Scientist: Which surface of the target does this nanobody cover?

Colleague: It covers a stretch of beta sheet and the neighbouring loops on ribonuclease H from Paenibacillaceae. All the structures and binding effects we discuss are computed, and none is measured.

Scientist: I number each chain sequentially, without an antibody numbering scheme.

The target is: MRIAIFTDGSTSKNGKPDCIGGWGAVLLVLNGDREVVHYKELSGGKKGTSIGEMEMMAAYESIRSLDFDKAKHWDIHVVSDSQYVVNAFSERCYRWKMDGWLDRPNLNLIKSIYRMSEYLDVKWHWVKGHDGNKYNERADELAKEAKERVKAQC

The starting nanobody is: QVQLVESGGGSVQAGGSLRLSCVASGDIFSFYQMGWFRQAPGKEREGVAALLVEIGLPYYADSVKGRFTVSLDNAKNTVYLQMNSLKPEDTALYYCAARTDSGEMSLEPSDDDYWGQGTQVTVSA

Predicted structure:
């Protein structure tokens, strides 16, 4: 069994203090023939955020939602178009840990994802755009819908 | 040693369909990415479609999106390219390719790619 997680974030006014954001994720359980045997969607949003935070929140909430007793025996794949997220967890967080977790944007999310990845076997994949992949397109829709829900509450 | 053998090429009229096959000599799960490139006369080789092999995740060039489908058959150690609604501009030599690098899917050629010999696809008006 394999788990595939497709994540995306969306923001309005990225880089500004009143940035509104949403995140979305599609989670699949795949059998040996790569057939989808289970499907789940997650999303959320907040004010006062960034695209980087929304991308990381999508990954954090997705991994946290797993039944860790089962998931520790499966291969887990996170697919993101965010170089920031993929590089953080495929390359950079080991250096950040060795340097003593110096302050940086999203540090608490980074540490939480890293700690879960010490228990779970998580592989990170970067994709250039979400072209022809319905699950990345659905994650994008979820992120945008969540952002619009937060915006409507203002 | 990796060997990739393509088949299924041929001639077809515009609007027609073809299915290309690529049989790998080794376990396809030893690869990160498998897929299809093409080269028309006088043009650079360009990526067409690829799969992240472990989860079967496809990726397509914009020019073929919605018309072509890449897939794998684990039992036969084979990657397919289903080409529908073919156009004369799809005329090219089609190559199967495999890549062992991890972490990034790409339709750009790489020095790490293993290549088949190619199969000709010709689409007449």
């Amino acid at each position: 069994m394999r788990i595939a997680i497709f994540t995306d974030g969306s923001t309005s006014k990225n880089g500004k203090p009143d940035c509104i954001g949403g995140w979305g994720a599609v989670l699949l359980v795949l059998n040996g023939d790569r057939e989808v045997v289970h499907y789940k969607e997650l999303s959320g949003g907040k004010k006062g955020t960034s695209i980087g935070e929304m991308e990381m929140m999508a990954a954090y909430e997705s991994i946290r939602s797993l039944d860790f007793d089962k998931a520790k025996h499966w291969d887990i794949h996170v697919v993101s178009d965010s170089q920031y997220v993929v590089n953080a967890f495929s390359e950079r967080c080991y250096r950040w840990k060795m340097d003593g977790w110096l302050d940086r944007p999203n540090l608490n999310l980074i540490k939480s994802i890293y700690r879960m990845s010490e228990y779970l076997d998580v592989k990170w994949h970067w994709v250039k755009g979400h072209d022809g992949n319905k699950y990345n397109e659905r994650a994008d829709e979820l992120a945008k819908e969540a952002k619009e829900r937060v915006k409507a509450q203002c | 040693q990796v060997q990739l053998v393509e088949s299924g090429g041929g001639s077809v009229q515009a609007g027609g369909s073809l299915r290309l096959s690529c049989v790998a000599s080794g376990d396809i799960f030893s690869f990160y990415q498998m897929g299809w490139f093409r080269q028309a006369p006088g043009k650079e080789r360009e990526g067409v479609a690829a799969l992240l092999v472990e989860i079967g995740l496809p990726y397509y060039a914009d020019s073929v999106k919605g018309r072509f489908t890449v897939s794998l058959d684990n039992a036969k150690n084979t990657v397919y390219l289903q080409m529908n609604s073919l156009k004369p501009e799809d005329t090219a030599l089609y190559y199967c390719a495999a890549r062992t690098d991890s972490g990034e899917m790409s339709l750009e050629p790489s020095d790490d790619d293993y290549w088949g010999q190619g199969t000709q696809v010709t689409v007449s008006a």

How do they meet?

Colleague: CDR1 touches target R34 and H125. CDR2 lies across the sheet, with binder I55 and L57 against target F6, L30, H77 and V79. CDR3 pairs its backbone with that of target W126, and the binder's framework K65 forms a salt bridge with target D131. Each trial mutates the best binder so far, which we call the reference.

Scientist: Does the E54M+G56Y+G103L variant bind more tightly than the starting design?

Colleague: No, less tightly in the prediction. Binder E54 starts with a salt bridge to target K123 and a hydrogen bond to target H77, while binder G56 grazes target R34 and binder G103 pairs with target W126. The variant cannot be placed reliably, so I can't say which mutation is responsible. The starting design remains the reference.

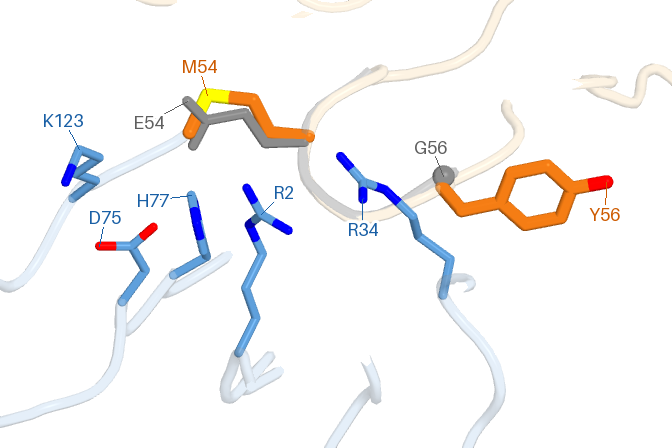
Binder E54M+G56Y is shown near target R2, R34, H77 and K123, with old side chains gray, new ones orange and target residues blue. The close-ups each come from a single predicted structure, whose polar contacts are dashed; the discussion ignores those that don't recur across predictions.

Scientist: Is E54A+G103N harmful or helpful?

Colleague: Helpful, by a large predicted margin, and both mutations carry forward. Alanine gives up the glutamate's contacts with target H77 and K123 but keeps the backbone hydrogen bonds to target R2 and R34. It also removes a negative charge near target D75. Binder N103 keeps the pairing with target W126 and adds a hydrogen bond to target S90. Less repulsion and the new bond may both contribute, but this trial doesn't separate them.

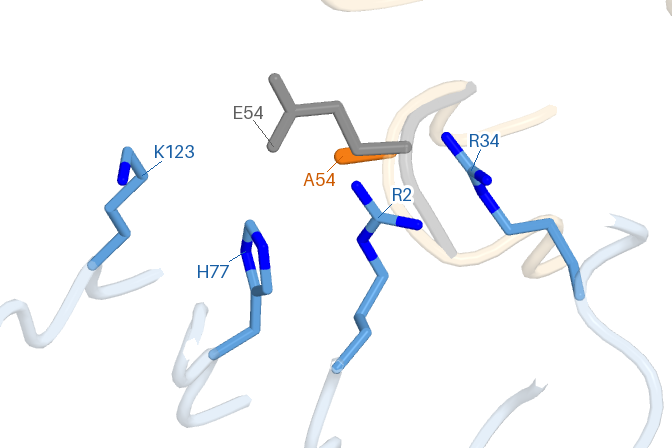
Binder E54A is shown with target R2, R34, H77 and K123.

Scientist: Does L52Y+P58V reduce how well the binder holds on?

Colleague: Yes, the predicted hold is greatly reduced. In CDR2, L52 rests against target H125 and P58 just brushes target N133, whereas neither replacement keeps a steady contact. Proline restricts the backbone, so losing it may alter the loop, and the larger tyrosine may also fit poorly.

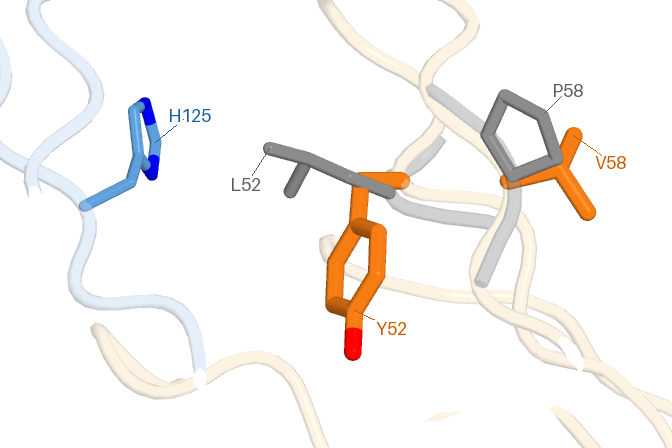
Binder L52Y+P58V is shown with target H125.

Scientist: Is L52Y+I55L+L57M deleterious to binding?

Colleague: Yes, it is predicted to be deleterious. Here binder Y52 hydrogen bonds to target H77 and H125, and binder L55 touches the same residues as isoleucine does. Binder M57 keeps target F6 but trades target N133 for L30 and Y135. These contacts don't explain the loss, though they show that added hydrogen bonds need not improve a design.

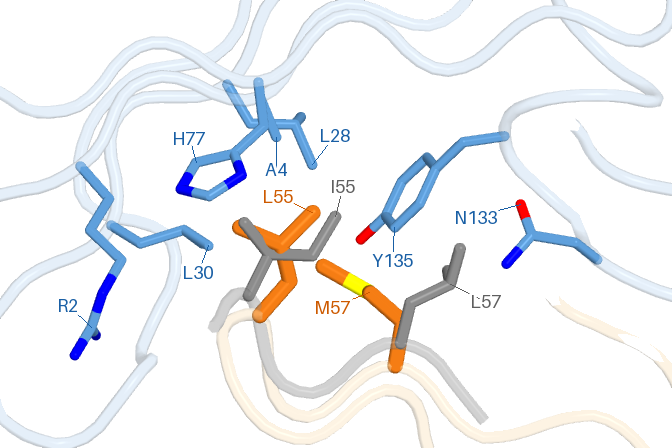
Binder I55L+L57M is shown with target R2, A4, L30, H77, N133 and Y135.

Scientist: Does A54R+L57R bind more tightly than the reference?

Colleague: No, it is modelled as binding far less tightly, with no dependable placement. In the reference, binder A54 bonds through its backbone to target R2 and R34, and binder L57 lies against target F6 and N133. I infer that one new arginine brings positive charge near the target's own, while the other puts charge on a hydrophobic patch.

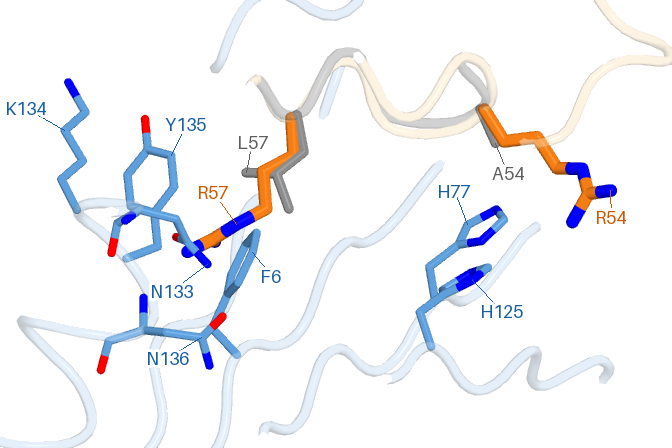
Binder A54R+L57R is laid onto the reference pose near target F6, H77, H125 and N133.

Scientist: Is N103W+E104L harmful or helpful?

Colleague: Very harmful, according to the prediction. In the reference CDR3, N103 hydrogen bonds to target S90 and the W126 backbone, and binder E104 leans on that same tryptophan. The variant's position is uncertain. A bulky ring in place of asparagine may forfeit the serine bond and crowd the backbone pairing, although the leucine could share the blame.

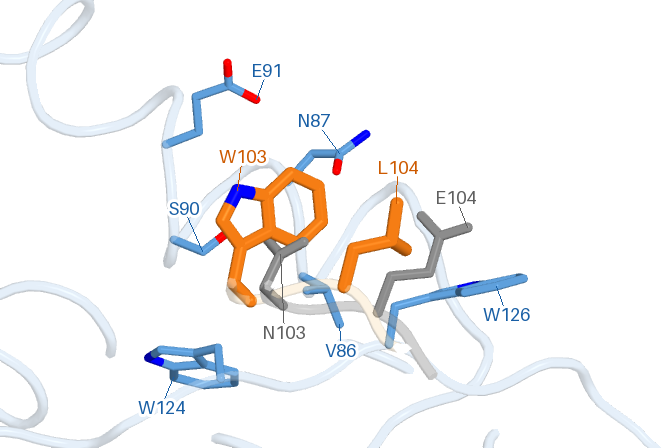
Binder N103W+E104L is shown with target V86, N87, S90, E91, W124 and W126.

Scientist: Does M105L+D111P weaken the binder's hold?

Colleague: No, the predicted hold becomes firmer, and both mutations join the reference. Like methionine, binder L105 pairs with the backbone of target W126 and sits against target V127. Binder position 111 has no stable target contact before or after, so the contacts leave the gain unexplained. Possibly the less flexible leucine and proline help CDR3 keep its bound shape.

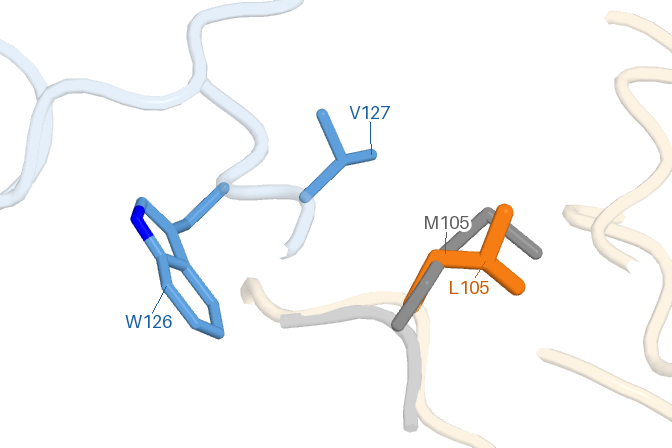
Binder M105L is shown with target W126 and V127.

Scientist: Is A54S+I55N deleterious?

Colleague: Yes, strongly so in the model, which finds no convincing bound arrangement. Binder I55 normally nestles among target R2, A4, L30 and H77, next to the backbone bonds made by binder A54. Asparagine is similar in size but polar, and burying its amide against alanine and leucine is probably costly. The serine's own effect is unknown.

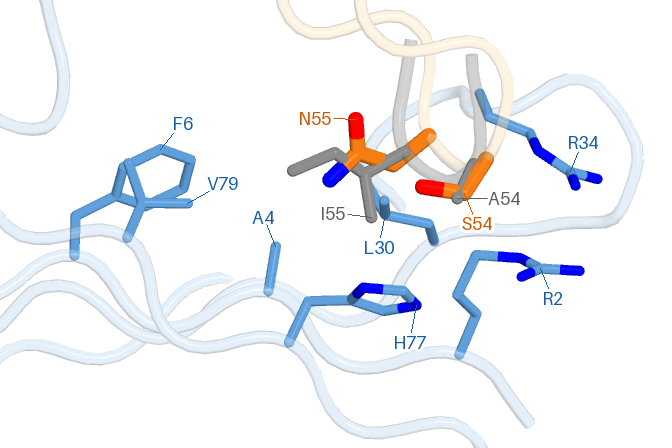
Binder A54S+I55N is laid onto the reference pose near target R2, A4, L30, R34 and H77.

Scientist: Does A54W+I55K+N103L bind more tightly than the reference?

Colleague: No, far less tightly by prediction, and its contacts can't be assigned with confidence. Tryptophan adds bulk where the binder backbone approaches target R2 and R34. Lysine brings charge to the patch around target A4 and L30, and leucine's side chain cannot hydrogen bond to target S90. Any of these could matter.

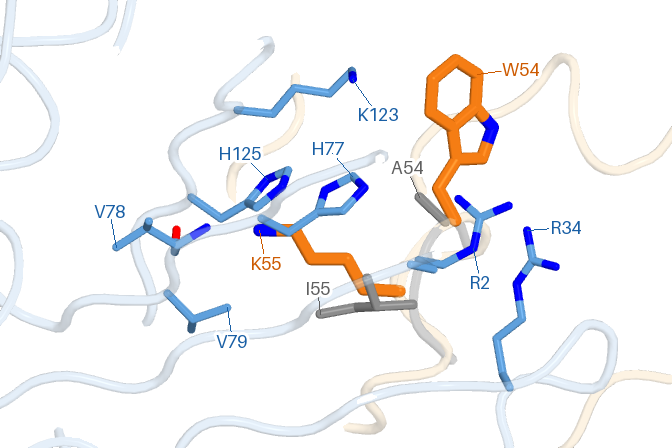
Binder A54W+I55K is laid onto the reference pose near target R2, R34, H77, V79 and K123.

Scientist: Is L57D+P58N harmful or helpful?

Colleague: Harmful, with a large computed loss and no trustworthy pose. Binder L57 covers target F6, V79 and N133, while binder P58 skims target G132 and N133. Aspartate, like arginine earlier, probably suits that largely nonpolar spot poorly, and removing the proline may loosen the loop too.

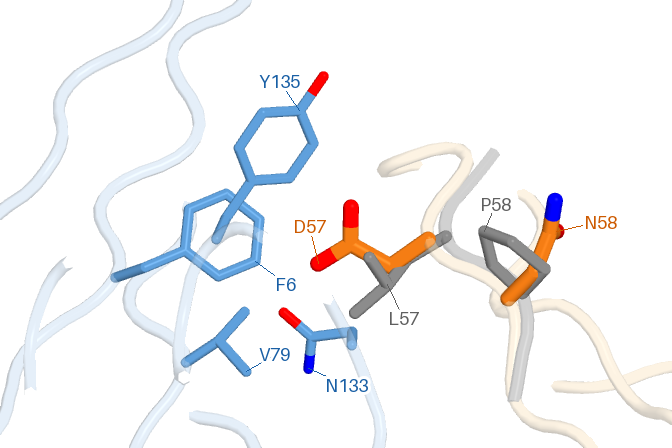
Binder L57D+P58N is laid onto the reference pose near target F6, V79, N133 and Y135.

Scientist: Does I55V+Y59L reduce the hold on the target?

Colleague: Yes, the expected hold drops sharply. Binder V55 retains target A4, L30 and H77 but no longer reaches R2. Binder Y59 hydrogen bonds to the backbone of target K128 and touches G132, whereas leucine only rests on target D131. Binder V53 gains a backbone bond to target R34, evidently without compensating. The shorter valine may fill its site less well, but neither mutation is tested alone.

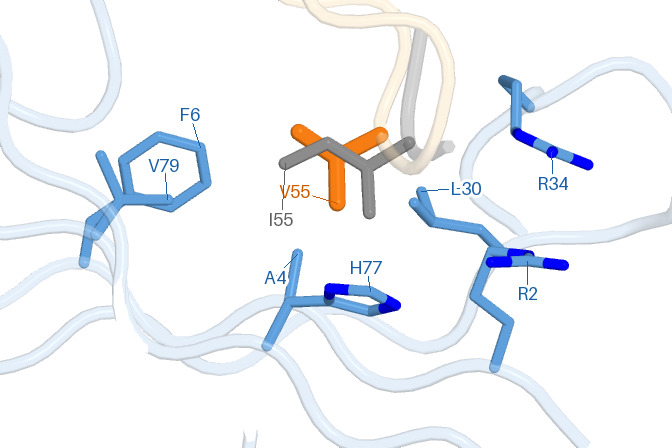
Binder I55V is shown with target R2, A4, L30 and H77.

Scientist: Is G56L+E104S+S106T deleterious to binding?

Colleague: No, it is predicted to be advantageous, and all three carry forward. Binder L56 lies against target R34, which glycine hardly reaches. Binder S104 keeps the contact with target W126, and binder T106 adds one that serine doesn't sustain. The backbone bond to target R34 also passes from binder A54 to V53. Extra packing plausibly helps, since both arginine's stalk and tryptophan's ring offer nonpolar surface.

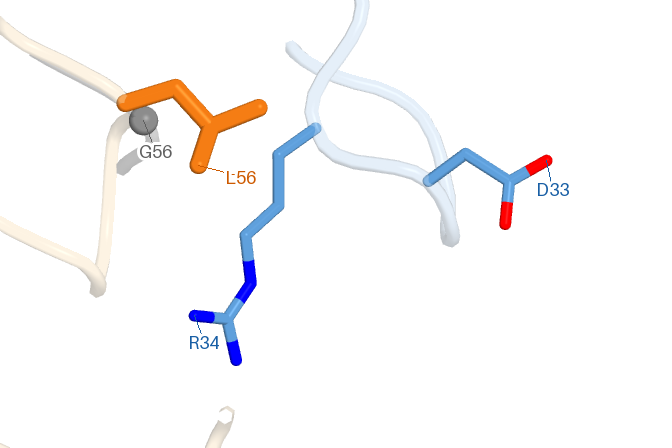
Binder G56L is shown with target D33 and R34.

Scientist: Does F29Y+Y59G bind more tightly than this new reference?

Colleague: Yes, more tightly in the prediction, so it becomes the reference. In CDR1, Y29 lies against target R34 as phenylalanine does. Binder Y59, which at this stage touches target K128 and hydrogen bonds to D131, becomes a glycine that only grazes the aspartate. The contacts don't account for the gain, but a tyrosine at binder position 59 appears dispensable, so its loss alone is a doubtful explanation for I55V+Y59L.

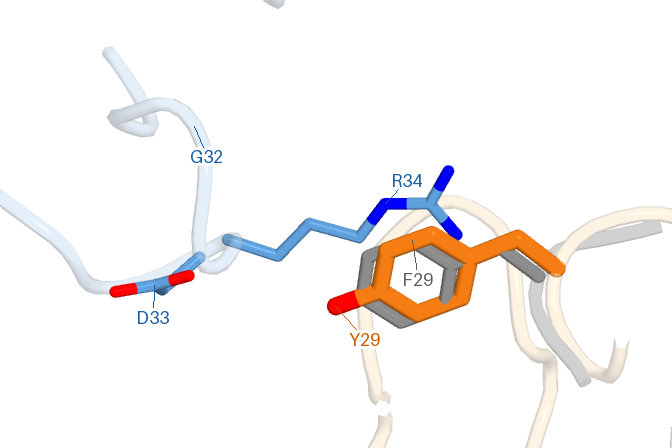
Binder F29Y is shown with target G32, D33 and R34.

Scientist: Is A54D+N103H harmful or helpful?

Colleague: Harmful, the model suggests. Binder D54 gains a salt bridge with target R34 and contact with target H77, while binder V53 loses its backbone bond to that arginine. Binder H103 still pairs with target W126 but touches target S90 without a hydrogen bond. The lost bonds may outweigh the salt bridge, or an acid at binder position 54 may carry its own cost.

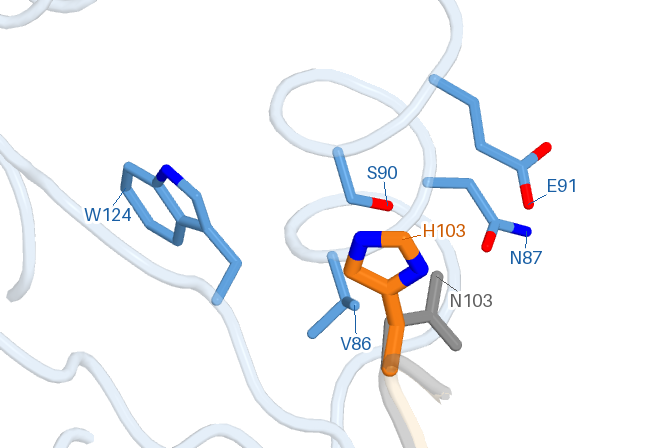
Binder N103H is shown with target V86, N87, S90, E91 and W124.

Scientist: Does Y32D+L52V+T106P loosen the binder's hold?

Colleague: Yes, the modelled hold is much weaker, and the binder shifts. Binder V52 still touches target H125, but binder D32 loses the tyrosine's packing and hydrogen bond there. Binder P106 loses target W126, and binder N103 loses its bonds to target S90 and W126. Proline may distort CDR3, or the missing aromatic ring may let the whole binder slip.

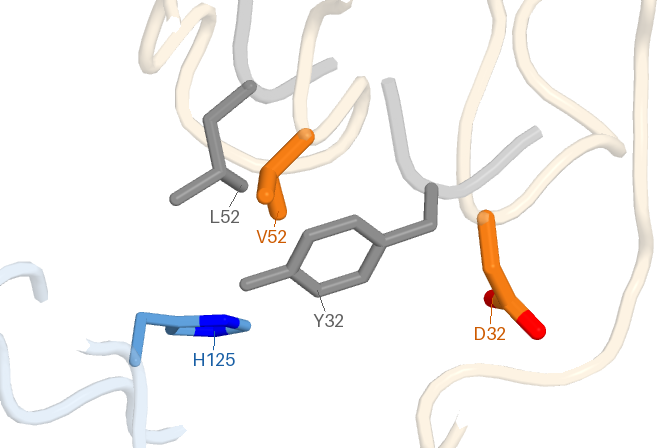
Binder Y32D+L52V is shown with target H125.

Scientist: Which design is best overall?

Colleague: The one carrying F29Y+E54A+G56L+Y59G+G103N+E104S+M105L+S106T+D111P. It is predicted to bind far better than the start, with a confidently modelled interface.

Its sequence is: QVQLVESGGGSVQAGGSLRLSCVASGDIYSFYQMGWFRQAPGKEREGVAALLVAILLPGYADSVKGRFTVSLDNAKNTVYLQMNSLKPEDTALYYCAARTDSNSLTLEPSPDDYWGQGTQVTVSA

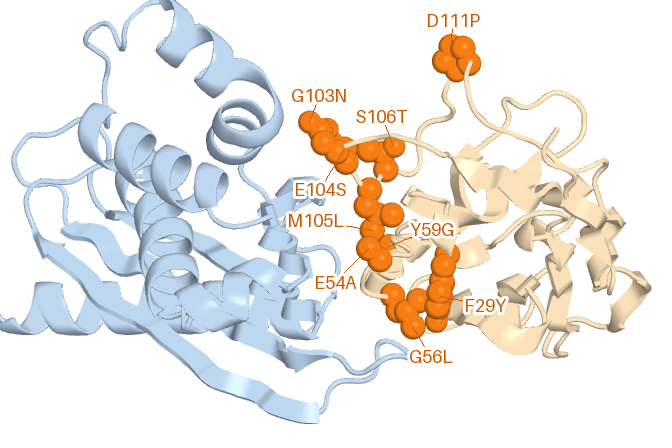
The final complex is shown with the target pale blue, the binder pale orange and side chains that differ from the start as orange spheres.

Scientist: What does this target want from a binder?

Colleague: The mutations come in groups, so individual preferences are inferences. The predictions favor a hydrophobic CDR2, with binder I55 on target A4, L30 and H77, binder L57 on target F6 and V79, and binder L56 on target R34. Beside them, they favor small, uncharged alanine at binder position 54, bonding through its backbone. Binder Y32 and L52 supply aromatic and aliphatic packing against target H125, while binder position 59 can do without a side chain.

In CDR3, they favor backbone pairing with target W126, supported by asparagine at binder 103 for target S90, leucine at binder 105 for target V127 and threonine at binder 106 against the tryptophan. They disfavor variants with charged or polar residues at binder 55 and 57, bulky ones at 54 and 103, tyrosine at 52, or loss of the proline at 58. Even conservative swaps of binder I55 appear only in designs predicted to bind less well.